Scientist: The target is a peptidase from Bacteroidales, possibly a single domain of it: MISHLWKVTAKKAVGKVAKGMEVEVVKSGTTAKPVIKEIEEAFKRKYGISLISGCSLANFDMVEVK

The starting nanobody, numbered sequentially along its chain, is: QVQLQESGGGLVQAGGSLRLSCAASGIESSIDPAAWYRQTPGKQRERIAIILSDGRTYYVDSVKGRFTISRDDAKNTMYLQMNSLIPEDTAVYYCNLLTFGRGGYDEFWGRGTQVTVSS

Colleague: All structures and binding effects here are computed predictions, not measurements.

Scientist: The first candidate changes the binder from D to Q at position 54 and G to D at position 101. What happens?

Colleague: Predicted affinity holds about level, so the starting design remains the incumbent. Binder Q54 still lies against target R45 and K46, and adds a hydrogen bond to the backbone of target E24. The backbone at binder position 101 now bonds to target K7. Binder R47 loses its bond to target V65, which may offset these gains.

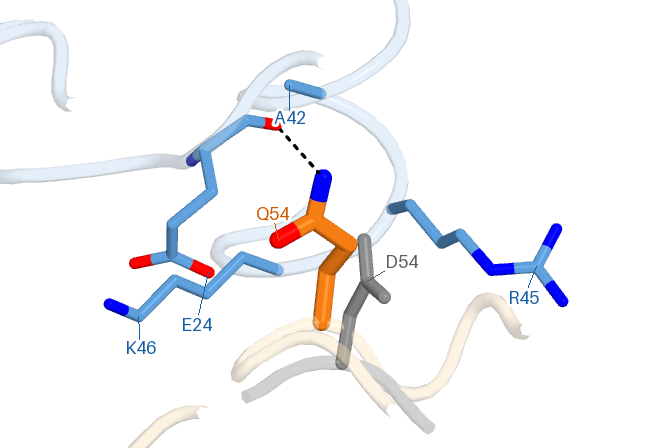
D to Q at position 54 near target E24, R45 and K46, with the old side chain gray, the new one orange and target residues blue. Here and below, any dashes link polar atoms that lie close in one sampled model; the text goes by what most predictions agree on, which may be fewer bonds.

Scientist: Suppose we make both those changes along with F to N at position 100.

Colleague: Predicted affinity falls. Binder F100 rests against target K7 and E22 in the incumbent, while this candidate has no reliable pose. Only position 100 differs from the previous candidate, which suggests that a small amide cannot replace the ring's broad surface.

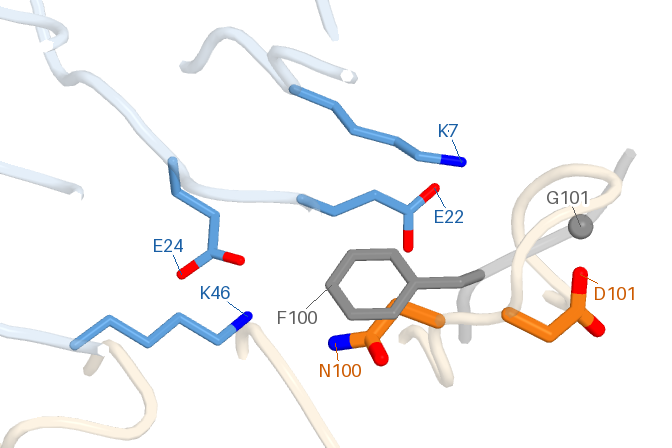
F to N at position 100 and G to D at position 101, overlaid on the earlier pose near target K7, E22 and E24.

Scientist: What about L to E at position 52, F to H at position 100 and G to W at position 104?

Colleague: That is computed to be strongly unfavorable. The binder's placement is uncertain, so contacts cannot explain it. One possible cost is putting an acid where binder L52 touches the target's acidic E24 and nonpolar V26.

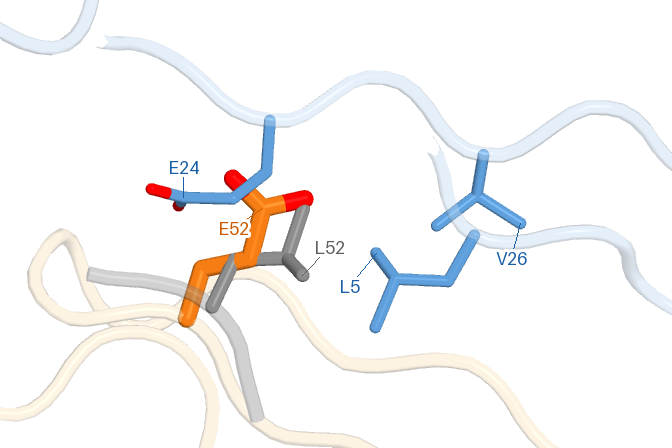
L to E at position 52, overlaid on the earlier pose near target L5, E24 and V26.

Scientist: And P to N at position 33, S to D at position 53 and F to Y at position 100?

Colleague: Predicted affinity falls sharply, again without a dependable pose. In the incumbent, binder S53 hydrogen-bonds to target E24 and K46. Aspartate might repel that glutamate, though the other changes could also contribute.

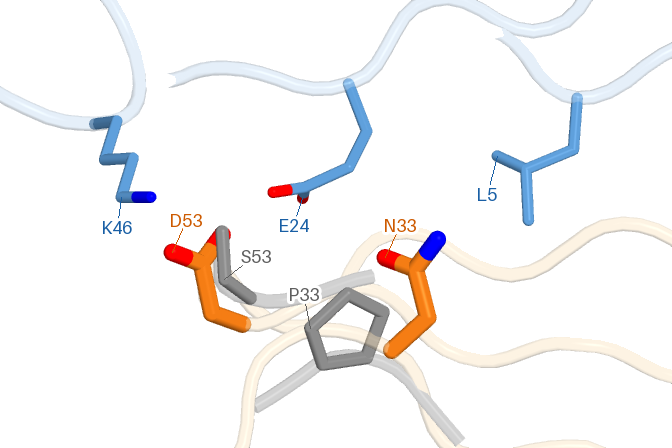
S to D at position 53 and P to N at position 33, overlaid on the earlier pose near target L5, E24 and K46.

Scientist: Take P to V at position 33, R to F at position 56 and L to I at position 98.

Colleague: Predicted affinity rises greatly, and this becomes the incumbent. Binder V33 reaches target L5 as well as E24, and binder I98 keeps the contact with target V65. Binder F56 gives up a bond to the backbone of target E24, but lies against target R45 without arginine's positive charge. Less repulsion and more nonpolar contact plausibly help, although no change is isolated.

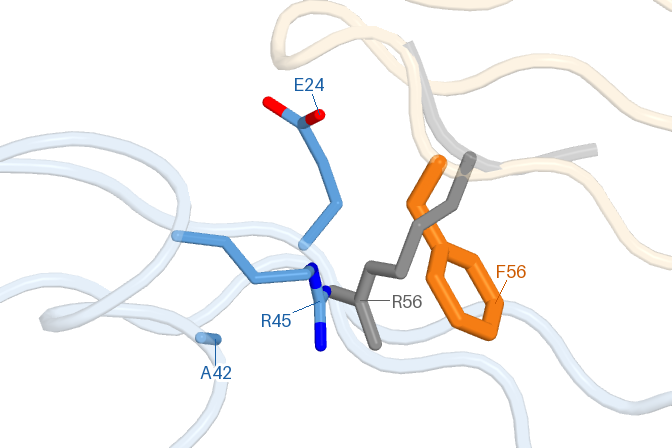
R to F at position 56, with target E24, A42 and R45.

Scientist: From there, how do E to S at position 28 and E to Q at position 107 fare?

Colleague: The pair is computed to be favorable, and both carry forward. Binder E107 only grazes target K66, whereas Q107 hydrogen-bonds to its backbone. Position 28 has no lasting contact either way. The new bond may explain the gain, but so might removing two negative charges.

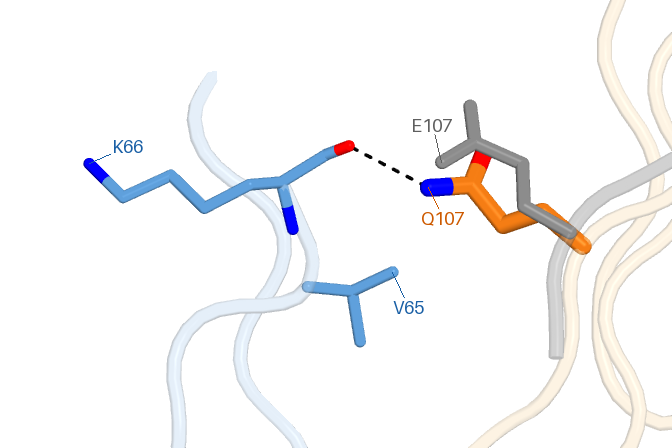
E to Q at position 107, with target V65 and K66.

Scientist: Next is I to M at position 50, L to K at position 52 and F to W at position 100.

Colleague: Predicted affinity falls steeply. Binder M50 keeps the contacts with target L5 and V26, and binder W100 even adds a hydrogen bond to target E24. However, binder K52 brings positive charge near target R45, and binder Y58 loses its bond to target S28. Those costs may outweigh the added contact.

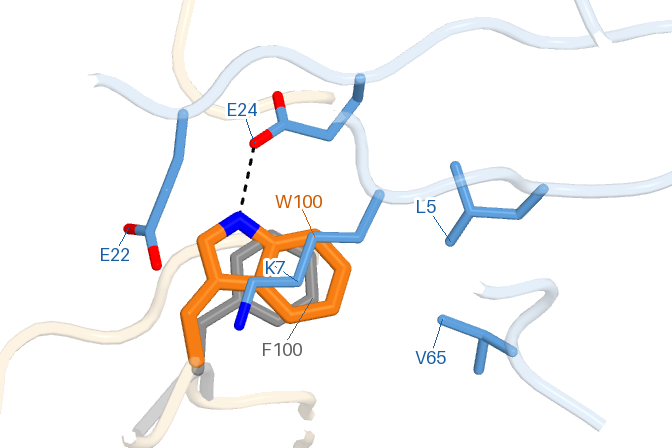
F to W at position 100, with target K7, E22, E24 and V65.

Scientist: What comes of D to W at position 32, V to P at position 33 and L to M at position 52?

Colleague: They are computed to be unfavorable. Binder W32 removes a charge near target E24 but finds no stable partner, while binder M52 keeps leucine's contacts. With proline restored, binder positions 33 and 50 both lose target L5, suggesting that covering this leucine matters.

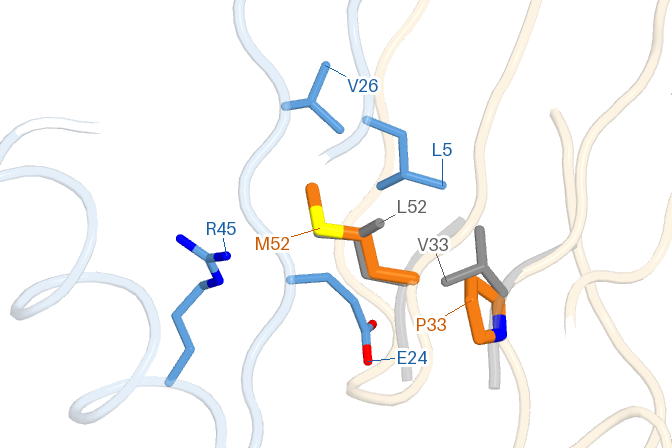
L to M at position 52 and V to P at position 33, with target L5, E24 and V26.

Scientist: How about D to E at position 54 and F to Y at position 56?

Colleague: Predicted affinity falls. Binder E54 retains aspartate's salt bridge to target R45, and binder Y56 still leans on that arginine. The longer acid also comes near target E24, so repulsion is a possible cause.

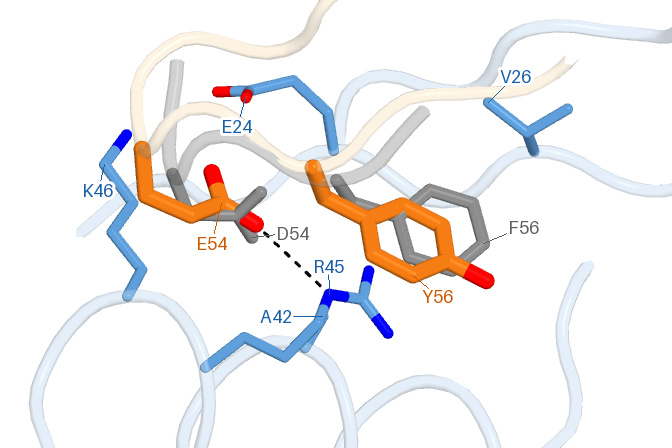
D to E at position 54 and F to Y at position 56, with target E24, R45 and K46.

Scientist: And L to Y at position 52 with Y to D at position 58?

Colleague: Together they are computed to be highly unfavorable. Binder Y58 covers target S3, V26 and S28 and hydrogen-bonds to S28, but aspartate sustains none of this. Binder Y52 keeps target V26 while trading E24 for R45. Losing the ring at position 58 probably accounts for part of the drop.

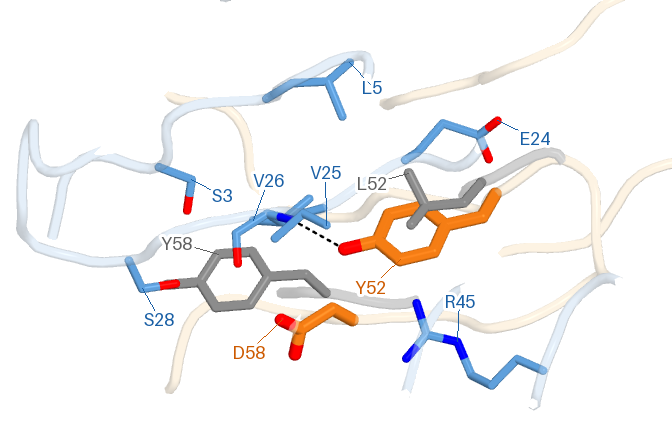
L to Y at position 52 and Y to D at position 58, with target S3, V26, S28 and R45.

Scientist: Consider L to K at position 52, S to H at position 53 and F to R at position 100.

Colleague: Predicted affinity falls a long way. No trustworthy pose emerges, so the new contacts are unknown. Replacing two nonpolar contact residues with charged ones, while enlarging the serine that bonds to target E24, may disturb too much of the interface.

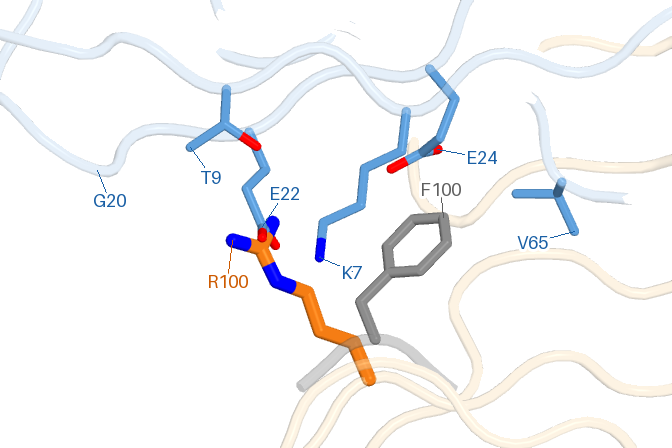
F to R at position 100, overlaid on the earlier pose near target K7, E22, E24 and V65.

Scientist: What do Y to L at position 58 and F to E at position 100 do?

Colleague: They are computed to be very unfavorable. Binder L58 keeps only target V26, lacking tyrosine's reach and hydroxyl. Binder E100 loses the ring's contacts with target K7, E24 and V65 and sits near the acidic E22. A new salt bridge from binder D32 to target K7 apparently cannot compensate.

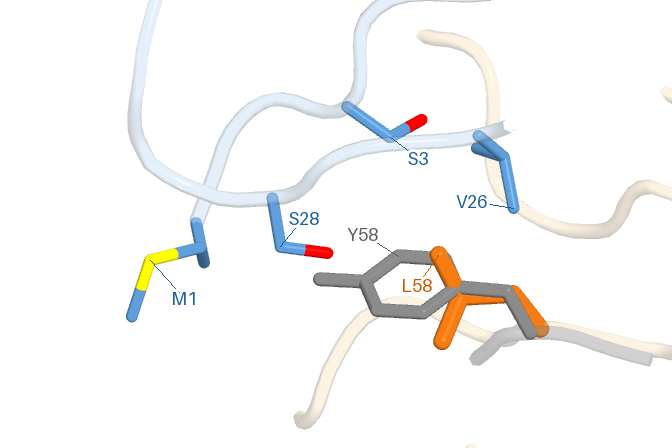
Y to L at position 58, with target S3, V26 and S28.

Scientist: Now S to W at position 53, D to K at position 54 and Y to R at position 58.

Colleague: Predicted affinity falls heavily. Binder W53 touches target K46 but loses serine's hydrogen bonds. Binder K54 forfeits the salt bridge to target R45, and binder R58 loses tyrosine's contacts while approaching that same arginine. Added positive charge seems poorly suited to this basic patch.

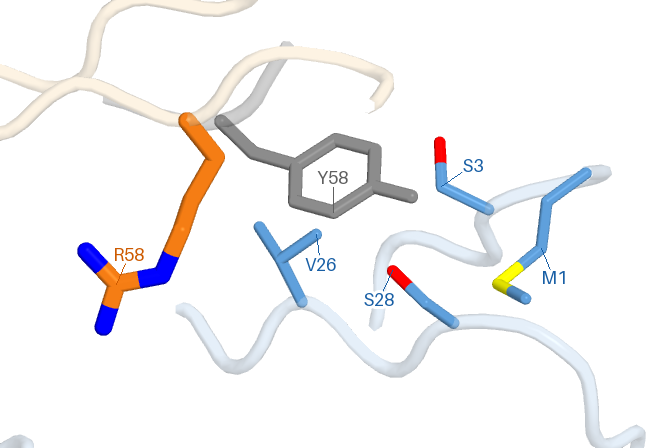
Y to R at position 58, with target S3, V26 and S28.

Scientist: What about D to G at position 32, A to V at position 34 and G to R at position 101?

Colleague: Predicted affinity rises, making this the incumbent. Binder G32 removes an acid near target E24, which may ease repulsion. Binder R101 keeps the backbone bond to target K7 that glycine makes in the previous incumbent, and position 34 has no persistent target contact. The contacts do not reveal what those two changes contribute.

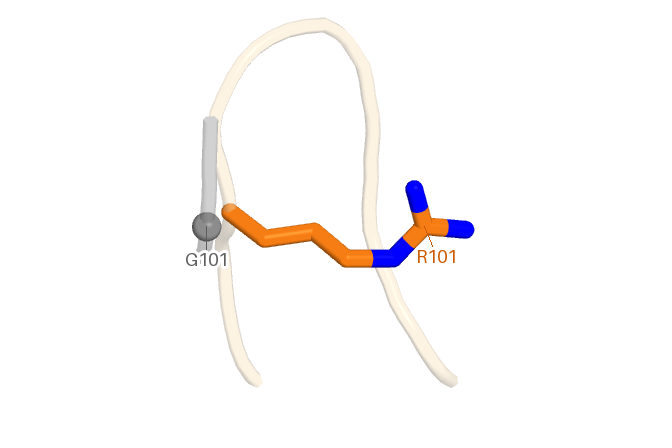
G to R at position 101, with no target residue near enough to draw.

Scientist: Then V to L at position 33, F to M at position 56 and F to P at position 100?

Colleague: That set is computed to be strongly unfavorable. Binder L33 and M56 keep their predecessors' partners, but binder P100 loses target K7, E24 and V65 and merely brushes E22. The missing aromatic ring is the likeliest cause, and proline could also reshape the loop.

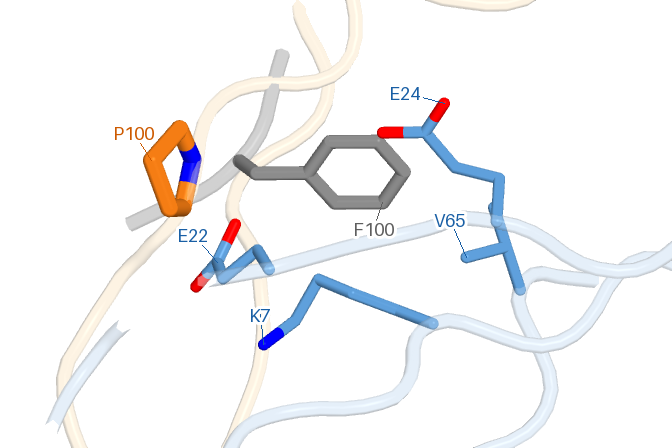
F to P at position 100, with target K7, E22, E24 and V65.

Scientist: And V to R at position 33, S to Q at position 53 and F to W at position 56?

Colleague: Predicted affinity falls sharply. Binder R33 gains a salt bridge to target E24 but leaves target L5, and binder Q53 holds target E24 only through its backbone. Binder W56 stays against target R45, while binder D54 loses its packing there. The new charge pair seems not to repay the lost fit.

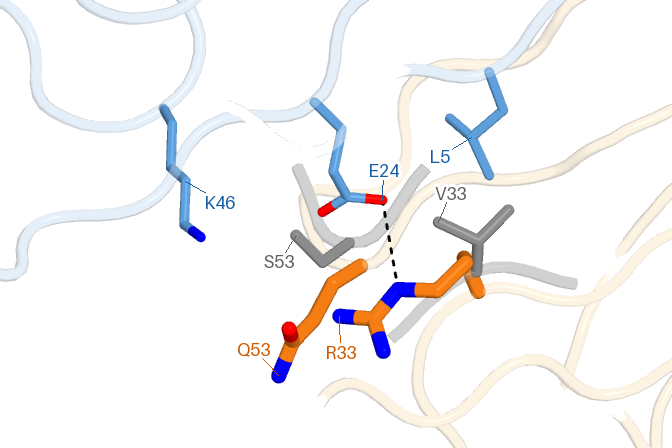
V to R at position 33 and S to Q at position 53, with target L5, E24 and K46.

Scientist: Which design is best overall?

Colleague: The incumbent carrying S28, G32, V33, V34, F56, I98, R101 and Q107, whose predicted affinity is far above the starting design's: QVQLQESGGGLVQAGGSLRLSCAASGISSSIGVVAWYRQTPGKQRERIAIILSDGFTYYVDSVKGRFTISRDDAKNTMYLQMNSLIPEDTAVYYCNLITFRRGGYDQFWGRGTQVTVSS

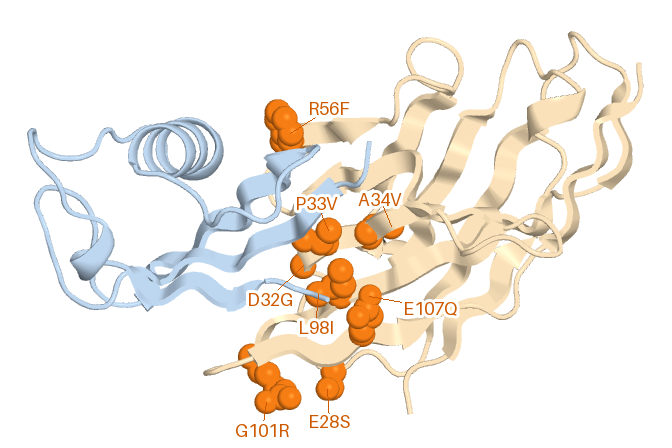
The whole final complex, with the target pale blue, the binder pale orange and side chains that differ from the start as orange spheres.

Scientist: So what does this target want from a binder?

Colleague: The predictions favor nonpolar contact along its strands: binder V33 on target L5, binder I50 and L52 on target V26, and binder I98 on target V65. They favor phenylalanine at binder position 100, against target K7, E24 and V65, and tyrosine at position 58, spanning target S3, V26 and S28. At the target's helix, they prefer the short acid of binder D54 and the uncharged ring of F56 beside target R45.

Hydrogen bonds complete the modelled interface: the small binder S53 to target E24, binder R47 to target S3, the binder backbone at 101 and 104 to target K7, and binder Y105 and Q107 to the backbone of target K66.

The predictions argue against acids close to target E22 or E24, positive charge near target R45, and replacing binder L52, S53, Y58 or F100. Because the changes come in groups, most of these single-position preferences remain inferences.